Nanobody substitutions against UPF0237 protein ENW53_05135

The target is UPF0237 protein ENW53_05135, or possibly one domain of it.

Target sequence: MSAKELAVITVMGRDRPGLVAGISRVLAENEVNIEDISQTILQDMFSMILMVDISSCKVSFEDLDEALQQEGRRLGVKILMQHKKIFDFMHRI

Starting nanobody, numbered sequentially along the chain: QVQLVESGGGLVQAGGSLRLSCAASGFTSPILVMYWYRQAPGKEREWVAAIDWDSGATEYADSVKGRFTISRDNAKNTVYLQMNSLKPEDTAVYYCYVLARRSYWGQGTQVTVSA

Folding the sequences together gives this model.
């Protein structure tokens, strides 16, 4: 098994049915594995952070980001994806 | 250890029915969603159906609406796919996919629909 390549996905917006299902479907279709997921619902606000392994992803980081942005627009939420190395650099600083 | 055990695949004539099962065990965190996916030879993997574990809400791909039904047995951590009015184009390996703290894929079960 090759080394993992990790990214962090942040989701925020109004809570609605199907948020987790829709986002995880996009990831699964692009062969991106979810390594950890944490979600919080505060009244009608939804927040979720996903750690994902993109080492087997069949499309570029940019294409995956666009697919997630498109799903975010369909679901009415904001989705941001960042490579985990950015967080590693921030931690050192 | 997490295990996913799929069963119920096989050979069936067009118009027939099959029921797939996926039993999940060894989970230490709550299951959030269970899905069925399929992959026909030479084609991309295709989403088929989903069930939200807590609410029981279901969603289906347009190609299977009205013919396939996803259901669950929370006590057994088992998801089912009832496939009716099967067509040759439904021929594929069907995969169970479970989302909990992380994602898990089953090994797949073959469904073959003959004309």
């Amino acid at each position: 098994m090759s080394a993992k390549e990790l990214a962090v996905i942040t989701v925020m917006g109004r809570d609605r049915p199907g948020l987790v299902a829709g986002i995880s479907r996009v990831l699964a279709e692009n062969e991106v594995n979810i390594e950890d997921i944490s979600q919080t619902i505060l009244q009608d606000m939804f927040s979720m952070i996903l750690m994902v392994d993109i080492s087997s992803c069949k499309v570029s980081f940019e294409d995956l980001d666009e697919a997630l942005q498109q799903e975010g627009r369909r679901l009415g939420v904001k989705i941001l994806m960042q490579h985990k190395k950015i967080f590693d650099f921030m931690h050192r600083i | 250890q997490v295990q996913l055990v799929e069963s119920g695949g096989g050979l069936v004539q067009a118009g027939g029915s099959l029921r797939l099962s996926c039993a999940a065990s060894g989970f230490t965190s709550p299951i959030l969603v269970m899905y069925w996916y399929r992959q026909a030879p030479g084609k991309e993997r295709e989403w088929v159906a989903a069930i939200d574990w807590d609410s029981g809400a279901t969603e289906y791909a347009d190609s299977v609406k009205g013919r396939f039904t996803i259901s669950r047995d929370n006590a057994k951590n088992t998801v089912y796919l009832q496939m009716n009015s099967l067509k040759p184009e439904d021929t594929a390996v069907y995969y169970c996919y479970v989302l909990a703290r992380r994602s898990y894929w089953g090994q797949g079960t073959q469904v073959t629909v003959s004309a």

Every structure and every effect on binding described here comes from computation rather than experiment.

Problem: The starting nanobody is the first incumbent, and its placement on the target is too uncertain to assign contacts. Does Arg102→Trp in its CDR3 undermine predicted binding?

Solution: Yes, it undermines it. The pose remains unresolved, so no contact explains the cost of trading a positive charge for a bulky ring.

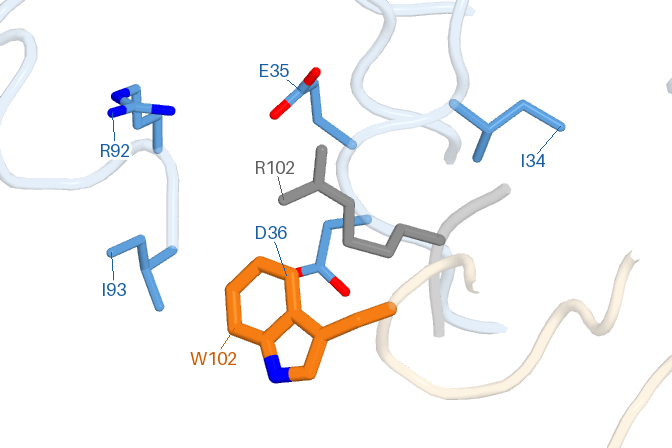
Arg102→Trp near target Ile34, Glu35 and Asp36, with the old side chain gray, the new one orange and target residues blue. Only one of the repeated predictions is pictured each time, with dashes for its possible hydrogen bonds; only those that persist from model to model count as bonds in the text.

Problem: Binder Leu99, also in CDR3, has no known partner. True or false: relative to the incumbent, Leu99→Phe would favor predicted binding.

Solution: False; it would disfavor it. Phenylalanine may be too large here, though without a reliable pose that is a guess.

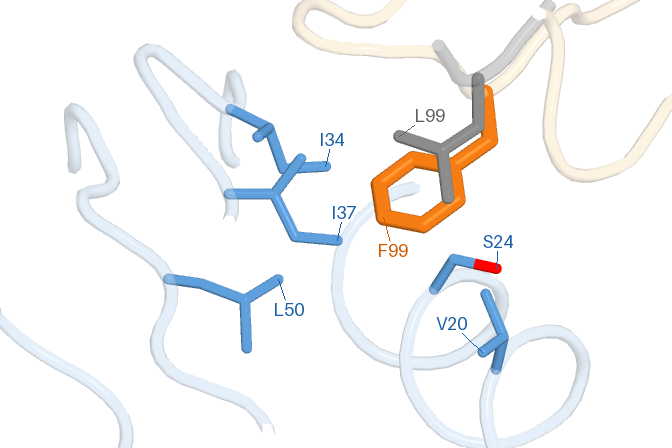
Leu99→Phe near target Val20, Ile34 and Ile37.

Problem: The contacts of binder Ser103 in CDR3 are likewise unknown. Is predicted binding enhanced by the Ser103→Lys variant?

Solution: No, diminished. The long, charged side chain brings no dependable pose, and the cause stays open.

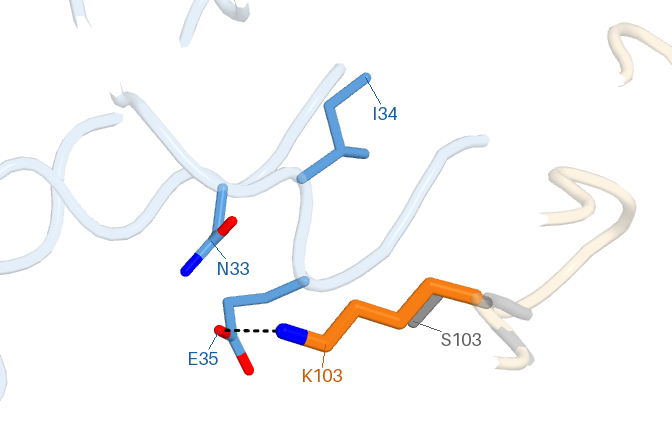
Ser103→Lys near target Asn33, Ile34 and Glu35, with the old binder laid onto the new pose.

Problem: Suppose someone swapped in Tyr35→Thr in the binder's CDR1, where the tyrosine has no assignable contacts. Would that be an upgrade for predicted binding?

Solution: Yes, a large upgrade, and this variant becomes the incumbent. The nanobody now takes a defined position, yet its Thr35 has no lasting contact with the target. The tyrosine ring probably kept the surfaces from meeting.

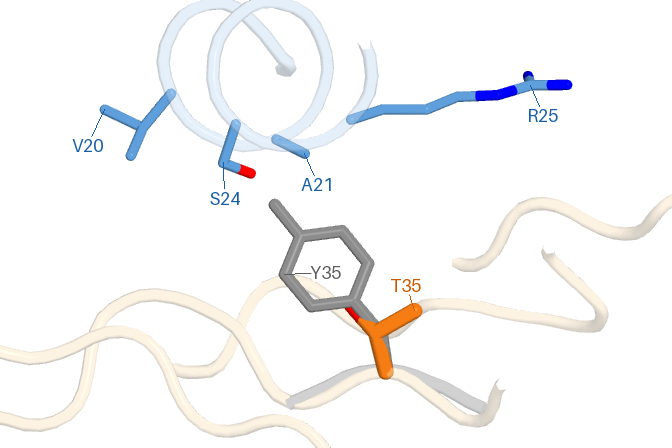
Tyr35→Thr near target Val20, Ala21, Ser24 and Arg25.

Problem: Binder Leu32 in CDR1 rests against Val20 in a target helix. Does Leu32→Met undermine the incumbent's predicted binding?

Solution: No, it keeps pace, and leucine stays. Methionine retains target Val20 and also reaches strand residues Ile37 and Gln39. Either hydrophobic side chain seems adequate, so added contacts need not mean a better design.

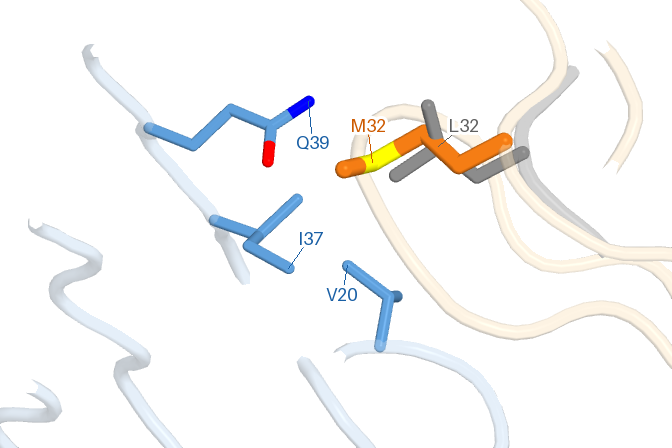
Leu32→Met near target Val20, Ile37 and Gln39.

Problem: Binder Ser103 now hydrogen bonds to the backbone of target strand residue Ile34 through both its own backbone and its hydroxyl. True or false: Ser103→Val would favor predicted binding.

Solution: False; it would strongly disfavor it. The pose becomes unreliable. Valine branches right beside the backbone, which may hinder the close approach to the strand.

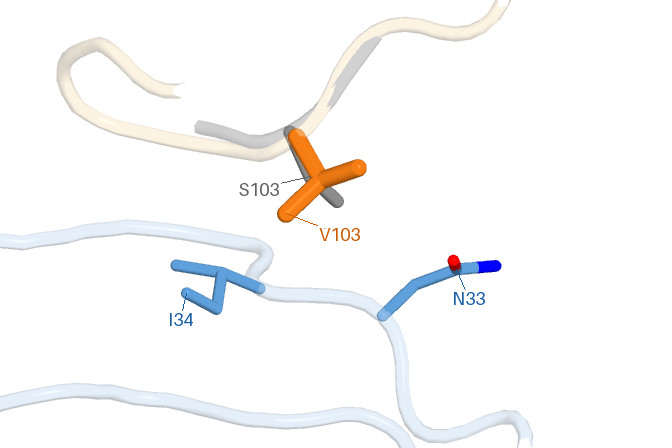
Ser103→Val near target Asn33 and Ile34, with the variant laid onto the earlier design's pose.

Problem: Is predicted binding enhanced by Ser103→Arg, which replaces the same binder serine bonded to target Ile34?

Solution: No, sharply diminished. Again the model cannot place the nanobody with confidence. Taken with the lysine step, this suggests that a long, positive side chain suits the position poorly.

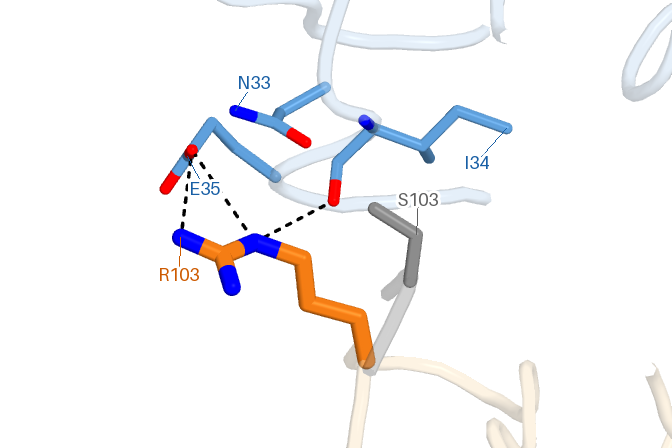
Ser103→Arg near target Asn33, Ile34 and Glu35.

Problem: Binder Thr35 has no consistent partner on the target. Suppose someone swapped in Thr35→Ser. Would that be an upgrade for predicted binding?

Solution: Yes, an upgrade, and Ser35 is carried forward. Serine also stays clear of the target, but binder Trp47 now meets target Glu29, and binder Tyr97 meets target Ser24. Removing a methyl group plausibly lets these neighbors settle against the helix.

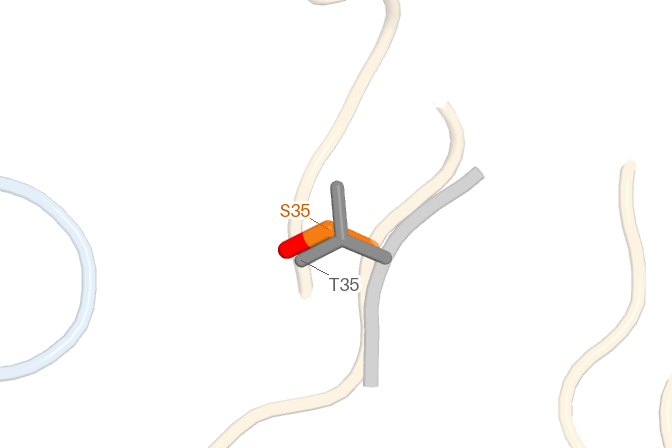
Thr35→Ser, with no target residue close enough to be drawn.

Problem: Binder Leu99 lies against target Ile34. Does Leu99→Tyr undermine the incumbent's predicted binding?

Solution: Yes, severely, and the pose is no longer trustworthy. Both aromatic residues tried here have fared badly, suggesting too little room for a ring.

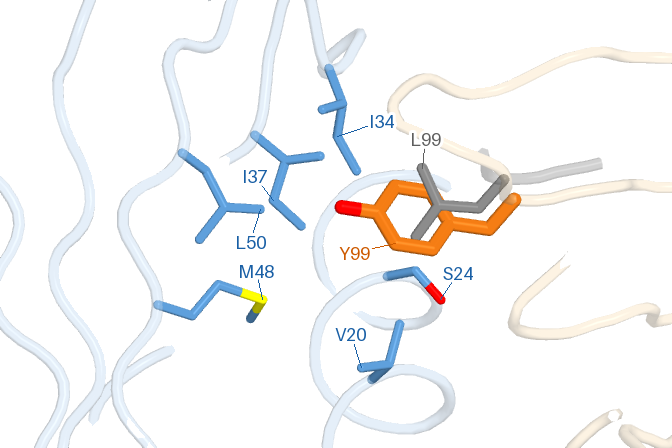
Leu99→Tyr near target Val20, Ser24, Ile34 and Ile37.

Problem: Binder Ser55 in CDR2 makes no persistent contact with the target. True or false: Ser55→Val would favor predicted binding.

Solution: False; it would be essentially unaffected, and serine stays. Valine finds no partner either, so its hydrophobic surface probably goes unused.

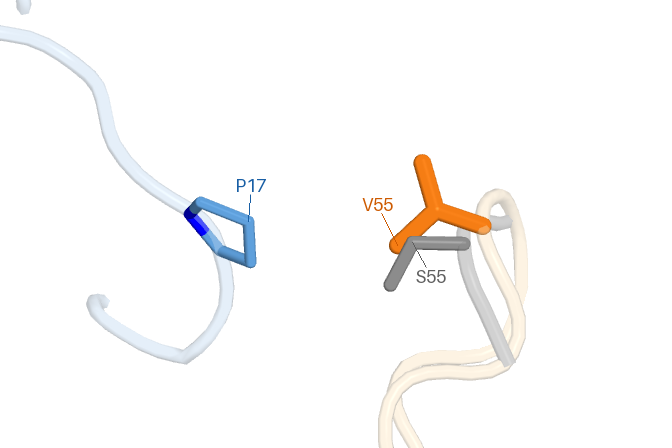
Ser55→Val near target Pro17.

Problem: Is predicted binding enhanced by Leu99→Val, which shortens the binder side chain touching target Ile34?

Solution: Yes, enhanced, and Val99 joins Ser35 in the incumbent. Valine keeps the Ile34 contact, and binder Tyr97 gains target Ala28. Meanwhile, binder Trp47 leaves target Glu29, and binder Trp105 loses a hydrogen bond to target Asn33. A compact hydrophobic residue seems to allow a better overall fit, consistent with the aromatic results.

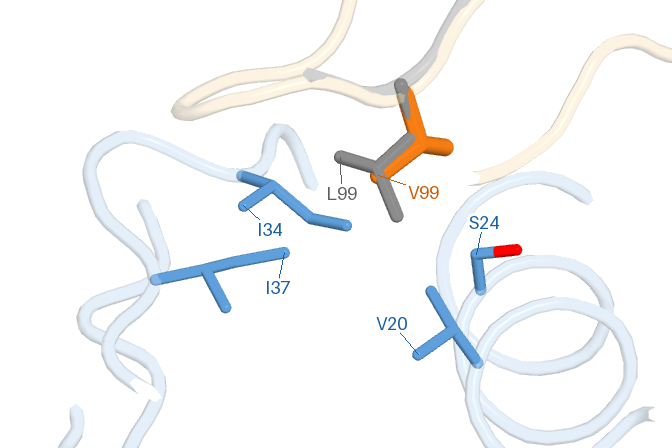
Leu99→Val near target Val20, Ser24, Ile34 and Ile37.

Problem: Binder Val33 in CDR1 sits against target helix residues Val20 and Ala21. Suppose someone swapped in Val33→Ala. Would that be an upgrade for predicted binding?

Solution: No, more of a wash, so valine stays. Alanine keeps only Ala21. However, binder Asp52 now touches target Gly18 and hydrogen bonds to its backbone, while binder Ser55 meets target Pro17. These loop contacts may offset the lost packing.

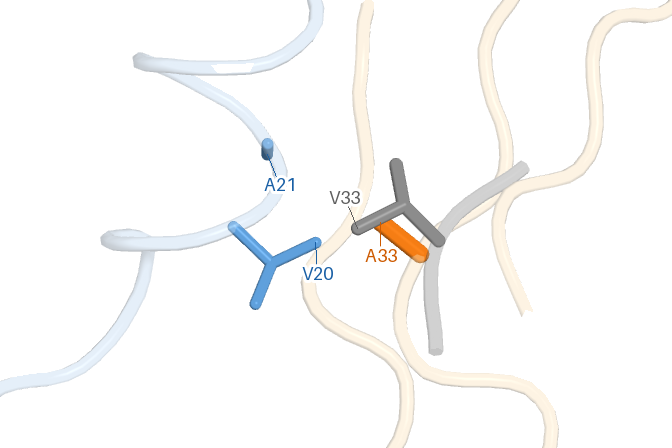
Val33→Ala near target Val20 and Ala21.

Problem: Binder Arg102 leans on target Glu35 and forms a salt bridge with it, but also lies near the positive target Lys4. Does Arg102→Lys undermine predicted binding?

Solution: No, it keeps pace, and arginine stays. Lysine still touches Glu35, but both the salt bridge and the close approach to Lys4 disappear. The lost attraction and the relieved repulsion may roughly cancel.

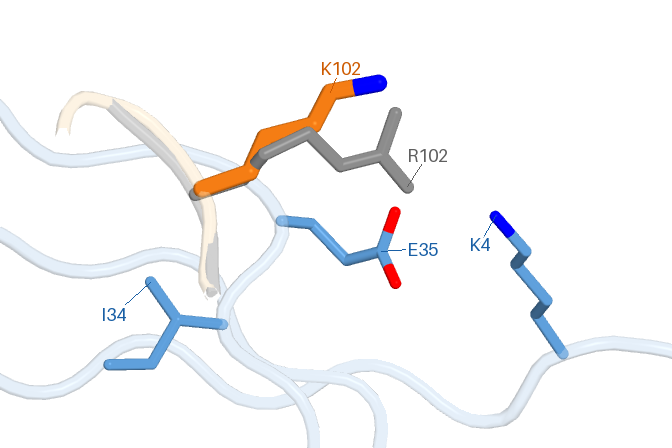
Arg102→Lys near target Lys4, Ile34 and Glu35.

Problem: Binder Ser103 nestles against target Ile34 while keeping its hydrogen bonds there. True or false: Ser103→Met would favor predicted binding.

Solution: False; it would be about the same, and serine stays. Methionine gives up the hydroxyl bond, preserves the backbone pairing, and touches target Asn33 and Ile34. So neither small size nor a hydroxyl is required. Methionine may be tolerated because it is unbranched, unlike valine, and neutral, unlike lysine and arginine.

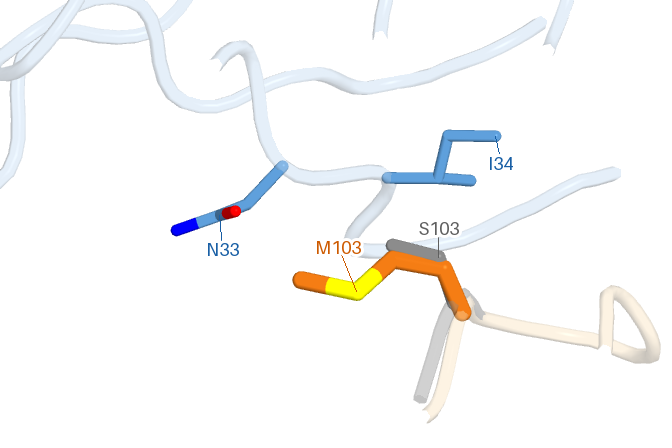
Ser103→Met near target Asn33 and Ile34.

Problem: In the incumbent, binder Ser55 just grazes Pro17 in a target loop. Is predicted binding enhanced by the Ser55→Ala variant?

Solution: No, essentially unaltered, and the substitution is dropped. Alanine brushes Pro17 just as lightly, while binder Asp52 gains a hydrogen bond to the backbone of target Gly18. As with valine, this position looks peripheral.

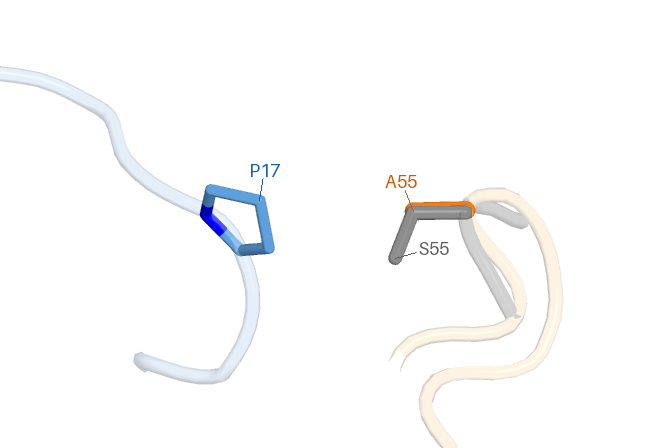
Ser55→Ala near target Pro17.

Problem: Suppose someone swapped in Val33→Trp, replacing the binder valine that covers target Val20 and Ala21. Would that be an upgrade for predicted binding?

Solution: No, a large downgrade. Tryptophan keeps only Ala21, binder Leu32 loses target Val20, and binder Glu59 loses its salt bridge to target Arg74. Since alanine is tolerated, the likely problem is bulk pushing the surfaces apart.

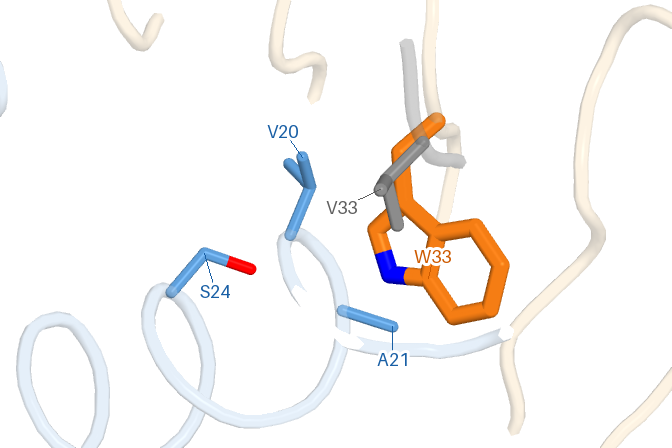
Val33→Trp near target Val20, Ala21 and Ser24.

Problem: Binder Arg101 in CDR3 lies against target Asp36, forms a salt bridge with it, and pairs its backbone with that of target Ile37. Does Arg101→Asn undermine predicted binding?

Solution: No, it keeps pace, and arginine stays. Asparagine lets go of Asp36 but holds the backbone hydrogen bond, and binder Val99 gains target Val20. The salt bridge appears dispensable, perhaps because the new packing compensates.

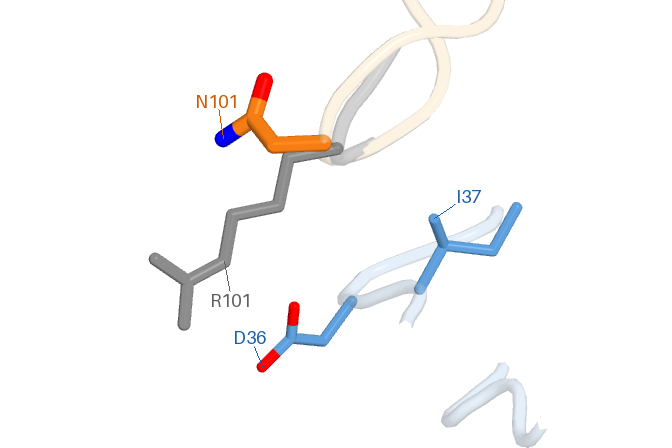
Arg101→Asn near target Asp36 and Ile37.

Problem: Binder Tyr97 in CDR3 rests on target helix residue Ala28. True or false: Tyr97→Gly would favor predicted binding.

Solution: False; it would disfavor it. Glycine has no stable contact. Binder Trp47 regains target Glu29 and binder Trp105 bonds again to target Asn33, but these apparently cannot replace the ring's packing.

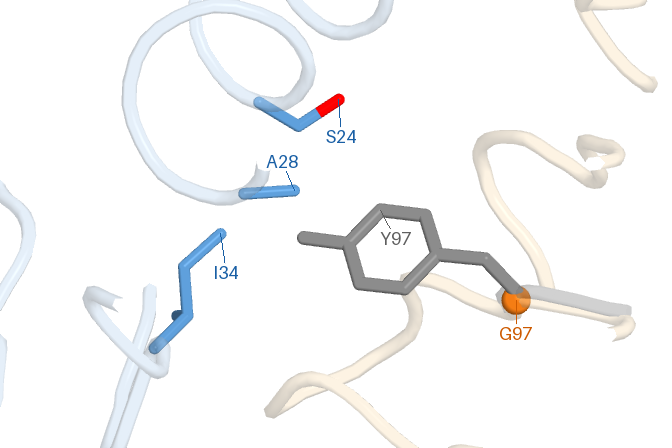
Tyr97→Gly near target Ser24, Ala28 and Ile34.

Problem: Is predicted binding enhanced by Tyr97→Leu, which puts an aliphatic side chain where the binder's ring meets target Ala28?

Solution: No, diminished. Leucine scarcely reaches Ala28, and binder Ser103 loses its packing against target Ile34. Alongside glycine, this suggests the site needs tyrosine's reach or flat face.

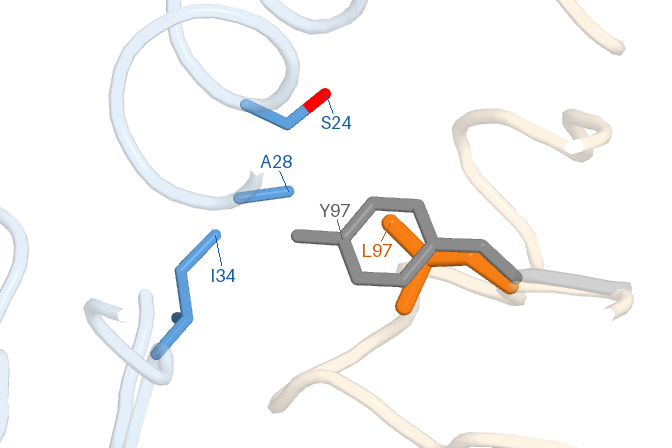
Tyr97→Leu near target Ser24, Ala28 and Ile34.

The best design overall carries Tyr35→Ser, reached by way of threonine, and Leu99→Val. It is predicted to bind far better than the start, with a confidently modelled interface.

Final nanobody: QVQLVESGGGLVQAGGSLRLSCAASGFTSPILVMSWYRQAPGKEREWVAAIDWDSGATEYADSVKGRFTISRDNAKNTVYLQMNSLKPEDTAVYYCYVVARRSYWGQGTQVTVSA

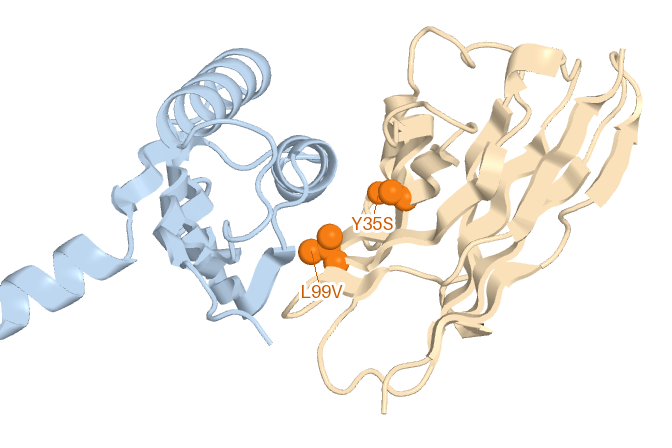
The whole final complex, with the target pale blue, the binder pale orange and side chains that differ from the start as orange spheres.

The predictions favor a binder that fits closely against a target helix and the neighboring strand. On the helix, binder Leu32 and Val33 cover target Val20 and Ala21, with methionine acceptable at 32 and alanine at 33. Binder Tyr97 is preferred against target Ala28. Framework residues Tyr37 and Trp105 also meet Ala28, and Trp47 meets target Arg25, though these were never varied.

Along the strand, the models favor a compact valine at binder position 99 against target Ile34, with backbone hydrogen bonds from binder 101 to target Ile37 and binder 103 to target Ile34. Position 103 takes serine or methionine. The salt bridges from binder Arg101 and Arg102 to target Asp36 and Glu35 each look replaceable, while those from binder Glu44 and Glu59 to target Lys58 and Arg74 were not probed directly.

Above all, the predictions favor a small residue at binder position 35, even though it touches nothing on the target. They disfavor aromatic bulk at binder positions 33, 35 and 99, valine or a positive charge at 103, and shrinking Tyr97. Tryptophan at 102 is also disfavored, though it was tried only before a reliable pose emerged.